The target is transmembrane protein 256, a small membrane protein from jawed vertebrates. Its site here consisted of two neighboring loops, one rich in charged residues, and the helix ends beside them.

Target sequence: MAAVVFRRVAGLSGALAVGLGAYGAHGFRRSDRDEYLKELFETANKYHFLHSLALLGVPHCRKPLLAGSLLTSGMVMFCGALYYQAVTGDPVFTRAAPFGGTMLIVGWAAMAL

Starting antibody Fv: VH: QVQLVQSGAEVKKPGSSVKVSCKASGGSLLFEIISWVRQAPGQGLEWMGWILPIVGFTNYAQKFQGRVIITADESSNTAYMELNSLKSEDTAVYYCAKLYVYTRSKSTGKTGYYLRIWGQGTMVTVSS VL: DIVLTQTPLSLPVSLGDQASISCRSSQSLQDSDGNTGLHWYLQKPGQSPKLLIYKVSNRASGVPDRFSGSGSGTDFTLKISRVEAEDLGVYFCSQNVDFYTETFGAGTKLELK

A model of the two together, with the target as the first chain:
């Protein structure tokens, strides 16, 4: 059951990452924002993609619930904070990004057993 | 080369509503922030509010809270400002403008903006 | 609740004169990265305002180099080295240190003697 859940989450998240990447490159990159905000969006999209792929590997690890939950939660916090800041200019979630990044690190470590 | 073209002048009676349109060409409004500013005859500039269409977020100046509704329509690439319960003191030229957003501080994430592209303005006259 | 005070409110000049317009803020606009949020707009007669100077000293696209901005903290200045007929109109300073609000100075009318 955990394997099916994380495979489906990976598929949906990956599709969203493709969509956001395509619209980002075509629309957001051309918007009236400075280079720093545009780079934040691209970083969020890159990490979103990479961790969507990581979730495909979760069914094959020894502790799929632990690794998958950490990677999913960390991805939402890290990428969400960066996407939000880039799009809105509002830094309200900026302090959550380091916490999300730490969860991603621990999630990757959990995949290694 | 984004350009903002606003709807034509309107004459309204007190108590009615007006809806001014702001159509963009040469680029999408979806990821932009559109601000509305008005100028009464012989007066300075007064900020009314802004919209971020991609998420539908709006922010209104307190003076207009409850009377102004700012919307956007992605399919027509148009932003709208609706002002209700019009009074004679609402007689003004209404402008839409597109913001450029920049980072004030990378460490705090604080931002600022300036009004880079302005529409031509829409005269709204409120009289009996 | 930041108030911008422009002086003078009216500035009569002859063509070719140097002009200087002051904008004073009730609170410091100083920022750590040099991105102080003090901007200048010019509204020519019968036209919409147009961006002239952003972030204190940066000229907008198409603005001649006879326009210069300077200042820091609470005191800011717009200078025109040689006034031309096309420079006549009303100059507004603006600030949005708080992203959620924007305020404008009352304006300075540059007009012929």
């Amino acid at each position: 059951m955990a394997a099916v859940v994380f495979r489906r989450v990976a598929g949906l998240s990956g599709a969203l990452a493709v969509g956001l990447g395509a619209y980002g490159a075509h629309g957001f990159r051309r918007s009236d924002r400075d280079e720093y905000l545009k780079e934040l969006f691209e970083t969020a999209n890159k990490y979103h993609f990479l961790h969507s792929l990581a979730l495909l590997g979760v069914p094959h690890c020894r502790k799929p619930l632990l690794a998958g939950s950490l990677l999913t939660s960390g991805m939402v916090m890290f990428c969400g904070a960066l996407y939000y800041q880039a799009v809105t200019g509002d830094p309200v979630f900026t302090r959550a990004a380091p916490f999300g990044g730490t969860m991603l690190i621990v999630g990757w470590a959990a995949m290694a057993l | 080369q984004v350009q903002l073209v606003q709807s034509g002048a309107e004459v309204k009676k007190p108590g009615s509503s007006v809806k001014v349109s702001c159509k963009a060409s040469g680029g999408s409004l979806l990821f932009e922030i559109i601000s509305w500013v008005r100028q009464a005859p012989g007066q300075g500039l007064e900020w009314m509010g802004w919209i971020l269409p991609i998420v539908g977020f709006t922010n209104y100046a307190q003076k207009f809270q409850g009377r102004v509704i700012i919307t956007a329509d992605e399919s027509s690439n148009t932003a709208y400002m609706e002002l209700n319960s019009l009074k004679s003191e609402d007689t003004a030229v209404y402008y839409c403008a597109k913001l450029y957003v920049y980072t004030r501080s990378k460490s705090t994430g604080k931002t600022g903006y300036y009004l880079r592209i302005w529409g031509q303005g829409t005269m709204v006259t409120v009289s009996s | 609740d930041i108030v911008l005070t422009q002086t003078p409110l009216s500035l009569p000049v002859s063509l070719g004169d140097q002009a200087s317009i002051s904008c004073r803020s009730s609170q410091s606009l100083q920022d750590s990265d040099g991105n102080t949020g003090l901007h200048w707009y010019l509204q020519k007669p019968g036209q919409s305002p147009k961006l002239l100077i952003y972030k204190v000293s940066n000229r907008a696209s198409g603005v001649p180099d006879r326009f210069s901005g300077s200042g820091s903290g609470t005191d800011f200045t717009l200078k025109i080295s040689r006034v031309e007929a096309e420079d006549l109109g009303v100059y507004f300073c603006s600030q949005n240190v708080d992203f959620y609000t924007e305020t404008f100075g009352a304006g300075t009318k540059l007009e012929l003697k």

Numbering runs sequentially along each chain; antibody residues are marked heavy or light, and unmarked residues are the target's. All structures and outcomes were computed rather than measured, so every statement about binding is a prediction.

## Design 1

The edits were heavy E32->Q + heavy T108->I + light Y100->H. Heavy E32 had touched S31 and hydrogen-bonded to the D32 backbone, close to that residue's negative charge. Heavy T108 had grazed P91, and light Y100 had hydrogen-bonded to D90.

The design came out behind the start in the prediction. Both hydrogen bonds survived and the charge clash disappeared, while heavy I108 made no steady contact. These changes did not clearly explain the decline.

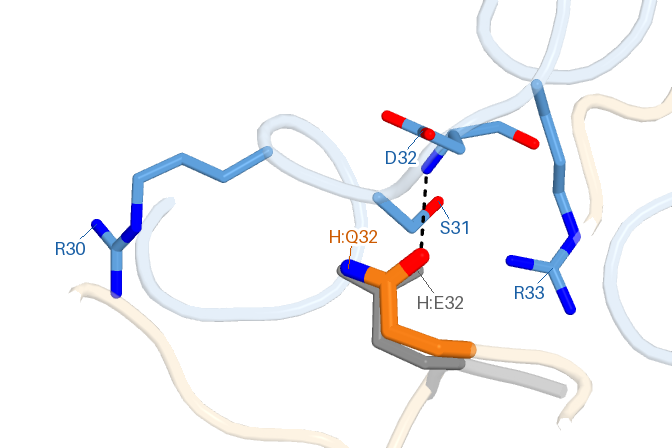
Heavy E32->Q beside R30, S31, D32 and R33, with the old side chain gray, the new one orange and target residues blue. Each close-up shows one of several predicted models, with close polar atoms joined by dashes; the text follows the consensus of the predictions, so the two can differ.

## Design 2

Heavy Y102->R replaced a CDR-H3 ring that had rested against D34.

Predicted affinity fell sharply. The arginine still touched D34 but formed no salt bridge. The contacts left the loss unexplained, though a flexible, charged chain may have supported the loop less well than a ring.

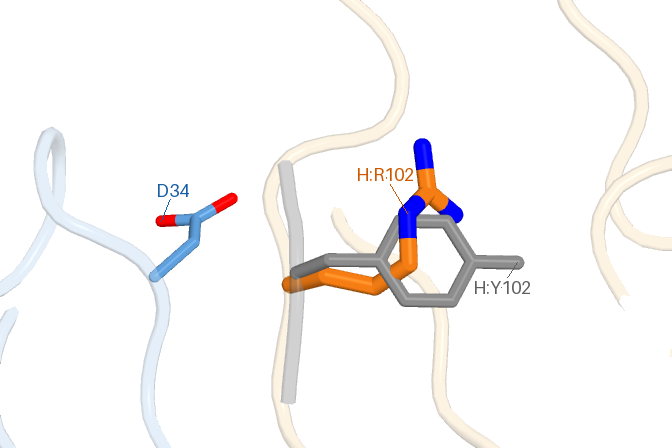
Heavy Y102->R next to D34.

## Design 3

Heavy K106->D reversed the charge of a CDR-H3 residue that had lain against Y36.

This was computed to be unfavorable. The aspartate lost steady contact with the target, although heavy T103 picked up L37. Aspartate was probably too short to cover the tyrosine ring as lysine had.

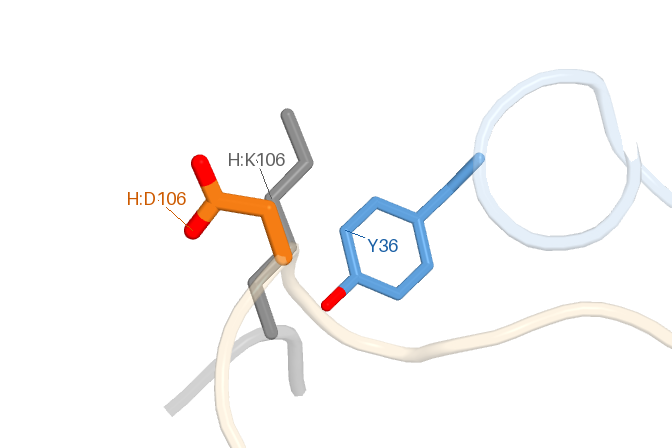
Heavy K106->D with Y36.

## Design 4

Heavy G109->N added a side chain where CDR-H3 had brushed Q85, G89 and P91.

The result was inferior by the score. The asparagine met T94, but that contact evidently did not pay for the edit. Glycine may have allowed a turn or close approach that a side chain hindered.

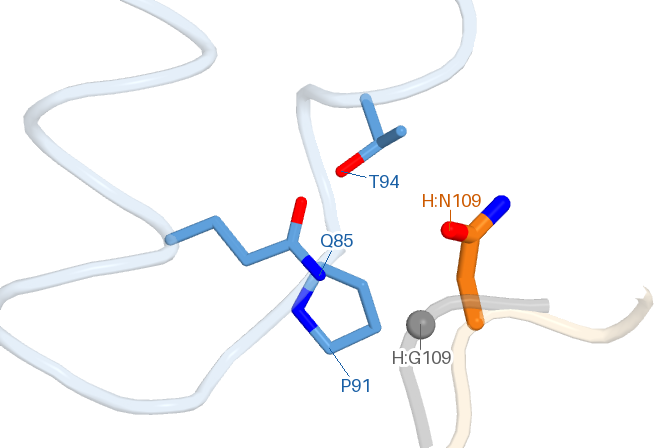
Heavy G109->N among Q85, P91 and T94.

## Design 5

Next came heavy F31->G + heavy E32->D + light Y100->V. Heavy F31 had nestled against Y23, G27 and F28, with a backbone hydrogen bond to R33. Heavy E32 had contacted S31 and D32, and light Y100 had bonded to D90.

Predicted affinity was essentially unchanged. The glycine kept only the backbone bond, the aspartate matched the glutamate's contacts, and the valine lost D90. Either the lost contacts mattered little or the edits offset one another.

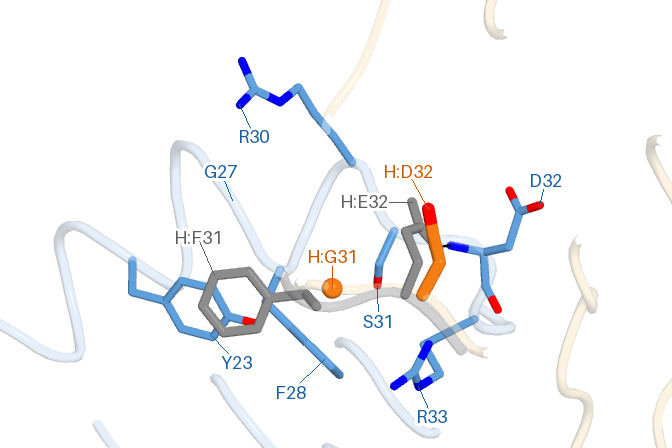
Heavy E32->D + heavy F31->G near Y23, G27, F28 and R30 through R33.

## Design 6

This design combined heavy I54->F + heavy T103->N + heavy K106->F. Heavy I54 had only skimmed V87. Heavy T103 had hydrogen-bonded to D34 through both backbone and side chain, and it had touched Y36, as had heavy K106.

The combination was predicted to destabilize the complex. The new rings settled against V87 and Y36, but heavy N103 kept only its backbone bond to D34. Losing the threonine hydroxyl was a plausible cost, though it was not tested alone.

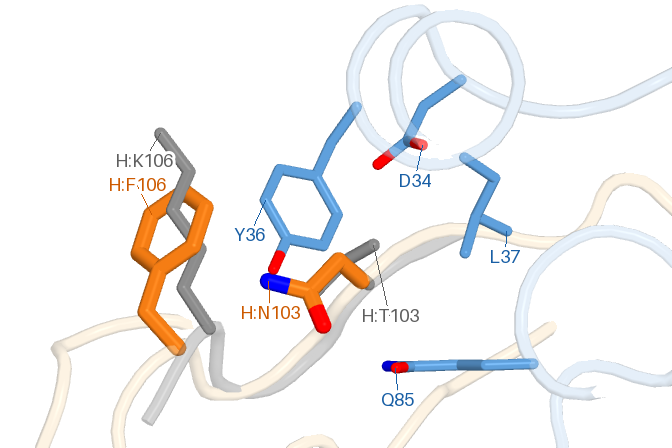
Heavy T103->N + heavy K106->F around D34, Y36, L37 and Q85.

## Design 7

Heavy I33->L reshaped a CDR-H1 side chain in faint contact with R33 and T88.

The prediction came out level. Leucine merely grazed R33, so a swap of equal size apparently added no useful packing.

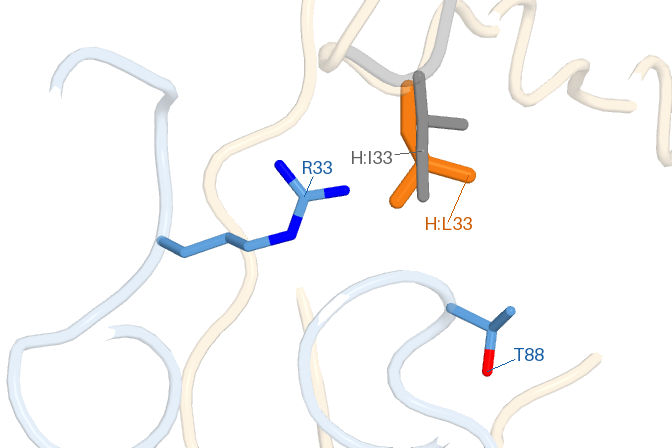
Heavy I33->L with R33 and T88.

## Design 8

Heavy F31->W enlarged the ring that had sat against Y23, G27 and F28.

It came out ahead in the prediction and replaced the start as the best design so far. Tryptophan gave up Y23 but kept G27, F28 and the backbone bond to R33, and it reached F41 and V87. The broader ring likely buried hydrophobic surface that phenylalanine had missed.

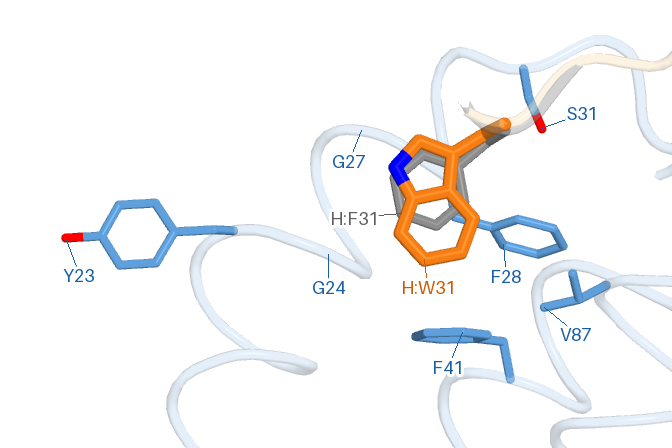
Heavy F31->W amid Y23, G27, F28, F41 and V87.

## Design 9

On that background came heavy L52->S + heavy Y100->K + heavy Y102->I. Heavy L52 had covered V87 and T88. Heavy Y100 had lain along D32, R33 and D34, hydrogen-bonding to the R33 backbone, and heavy Y102 had touched D34.

The design was far inferior by the score, and the antibody adopted a different pose. The serine now bonded to Y36, the lysine sat near the similarly charged R95, and the isoleucine brushed G89. Removing several bulky anchors together probably undid the original fit.

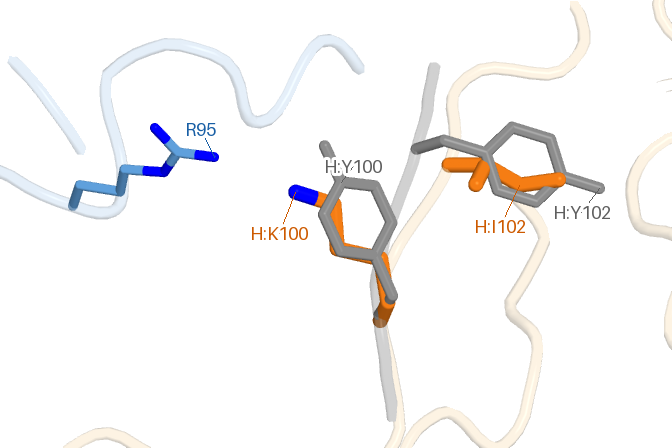
Heavy Y100->K + heavy Y102->I with R95, the old binder overlaid on the new pose.

## Design 10

Heavy T111->S removed a methyl group from a residue that had touched G89 and hydrogen-bonded to its backbone.

The edit was computed to be neutral. Serine preserved both interactions, suggesting that the hydroxyl sufficed. Elsewhere, heavy G109 gained a backbone bond to Q85 and heavy R116 pressed against D32, without net benefit.

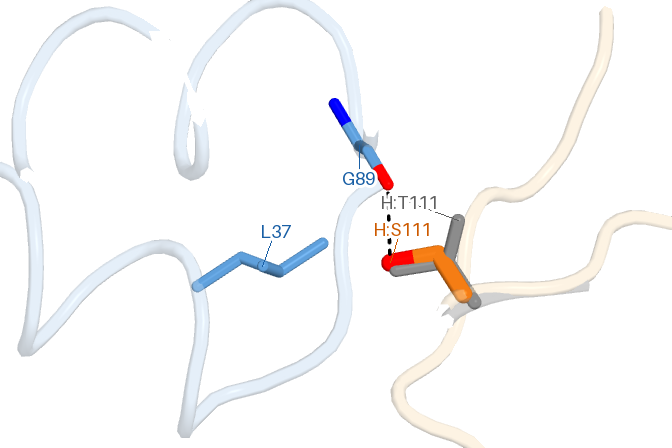
Heavy T111->S beside L37 and G89.

## Design 11

Here the edits were heavy F57->H + heavy Y100->F + heavy Y102->F. Heavy F57 had leaned on Y84 and T88, while the tyrosines had lined the stretch from D32 to D34.

Predicted affinity held about steady. Histidine kept only slight contact with Y84. Both phenylalanines retained the tyrosines' packing, though the hydrogen bond to R33 was lost, so the rings seemed more important than their hydroxyls.

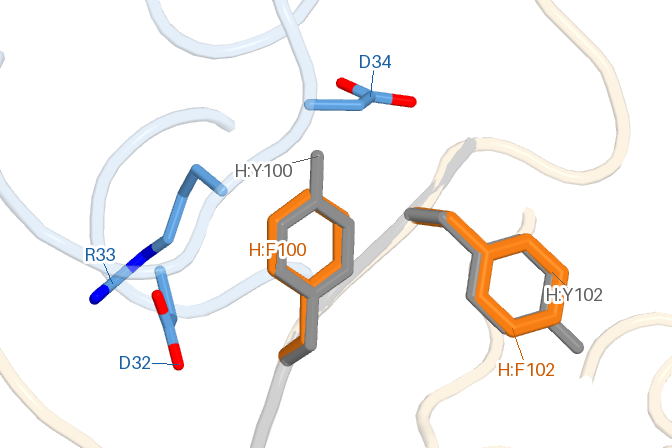
Heavy Y100->F + heavy Y102->F along D32, R33 and D34.

## Design 12

This design carried heavy W31->F + heavy Y100->R + heavy R116->K. The tryptophan had touched G27, F28, F41 and V87, the tyrosine had spanned D32 to D34, and the arginine had formed a salt bridge with D32.

It came out behind the best design so far in the prediction. Both new basic residues paired with D32, but heavy R100 no longer packed against R33 or D34, and heavy F31 traded F41 and V87 for Y23. The extra salt bridge apparently could not replace the lost aromatic contact.

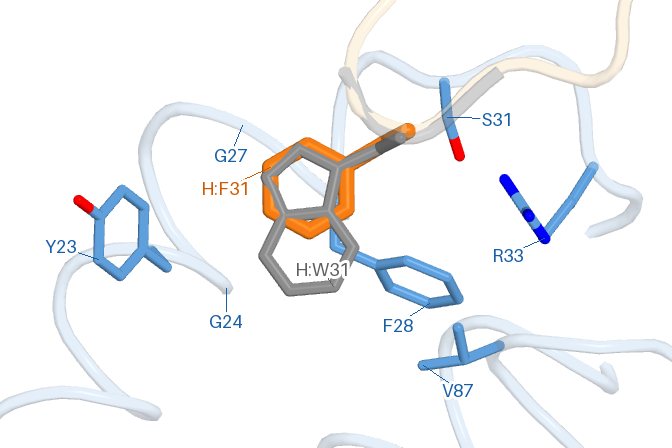
Heavy W31->F near Y23, G27, F28, R33 and V87.

## Design 13

The edits were heavy L52->M + heavy T103->K + heavy T108->L. The original residues had respectively covered V87 and T88, engaged D34 and Y36, and grazed P91.

Together they were computed to be strongly unfavorable. Methionine lost V87, lysine lost the side-chain bond to D34, and heavy K106 left Y36. New contacts from heavy L108 to T94 and heavy R116 to D32 did not compensate. As in design 6, losing the threonine may have contributed.

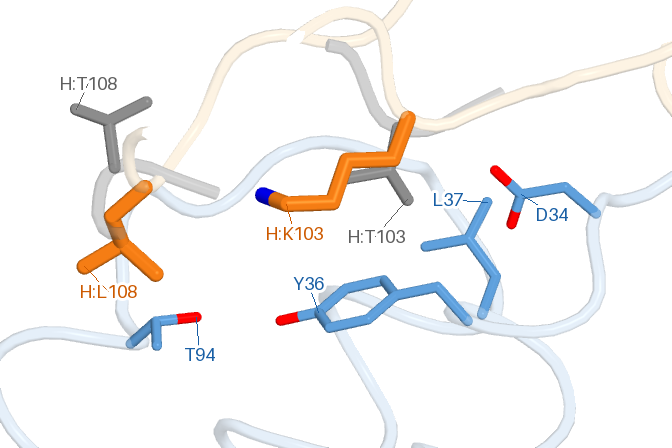
Heavy T103->K + heavy T108->L with D34, Y36, L37 and T94.

## Design 14

This design made heavy W31->F + heavy I33->F + heavy L99->N. Heavy W31 had spanned G27, F28, F41 and V87, heavy I33 had skimmed R33 and T88, and heavy L99 in CDR-H3 had brushed D32.

Predicted affinity rose, making this the best design so far. Heavy F31 retained G27, F28 and its backbone bond, heavy F33 rested against T88, and heavy N99 still only brushed D32. The new ring on T88 was the most visible gain, but its effect could not be separated from the asparagine's.

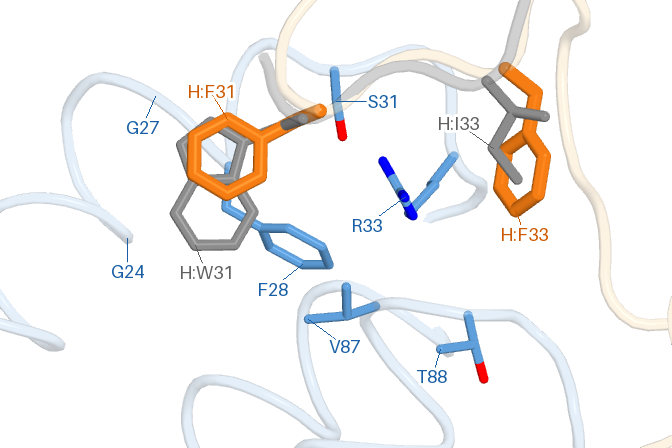
Heavy W31->F + heavy I33->F around G27, F28, R33, V87 and T88.

## What the predictions favored

Design 14 was the best overall and was superior to the start by the score. With heavy position 31 restored, it differed only by heavy I33->F + heavy L99->N.

Final sequence: VH: QVQLVQSGAEVKKPGSSVKVSCKASGGSLLFEFISWVRQAPGQGLEWMGWILPIVGFTNYAQKFQGRVIITADESSNTAYMELNSLKSEDTAVYYCAKNYVYTRSKSTGKTGYYLRIWGQGTMVTVSS VL: DIVLTQTPLSLPVSLGDQASISCRSSQSLQDSDGNTGLHWYLQKPGQSPKLLIYKVSNRASGVPDRFSGSGSGTDFTLKISRVEAEDLGVYFCSQNVDFYTETFGAGTKLELK

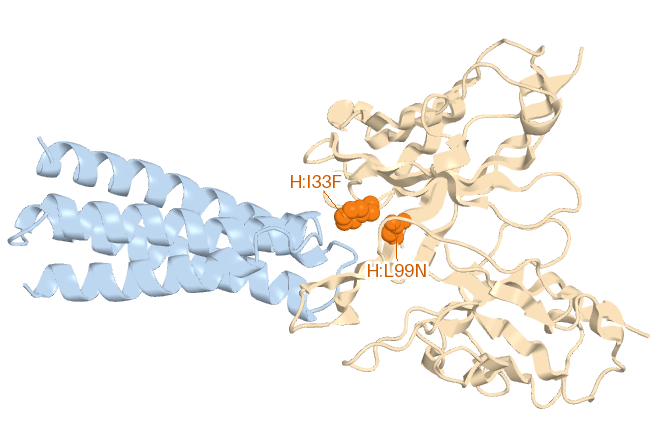
The final complex, with the target pale blue, the binder pale orange and side chains that differ from the start as orange spheres.

The predictions favored CDR-H3 running along the charged loop, with heavy V101 bonding backbone to backbone with D32 and D34, and basic heavy K98 and R116 pairing with D32. They favored rings at heavy 100 and 102, threonine at heavy 103 for D34, a long side chain at heavy 106 for Y36, glycine at heavy 109 and a hydroxyl at heavy 111 for G89.

Around the helices, they favored hydrophobic cover: leucine at heavy 52, and either tryptophan at heavy 31 or phenylalanine at heavy 33 accompanied by heavy N99. Heavy 57 and light 100 appeared more tolerant.

The main thing to avoid was trading a snug fit for extra positive charge. Despite the acidic D32 and D34, every design with lysine or arginine at heavy 100, 102 or 103 came out behind in the prediction, although only heavy Y102->R was tested alone.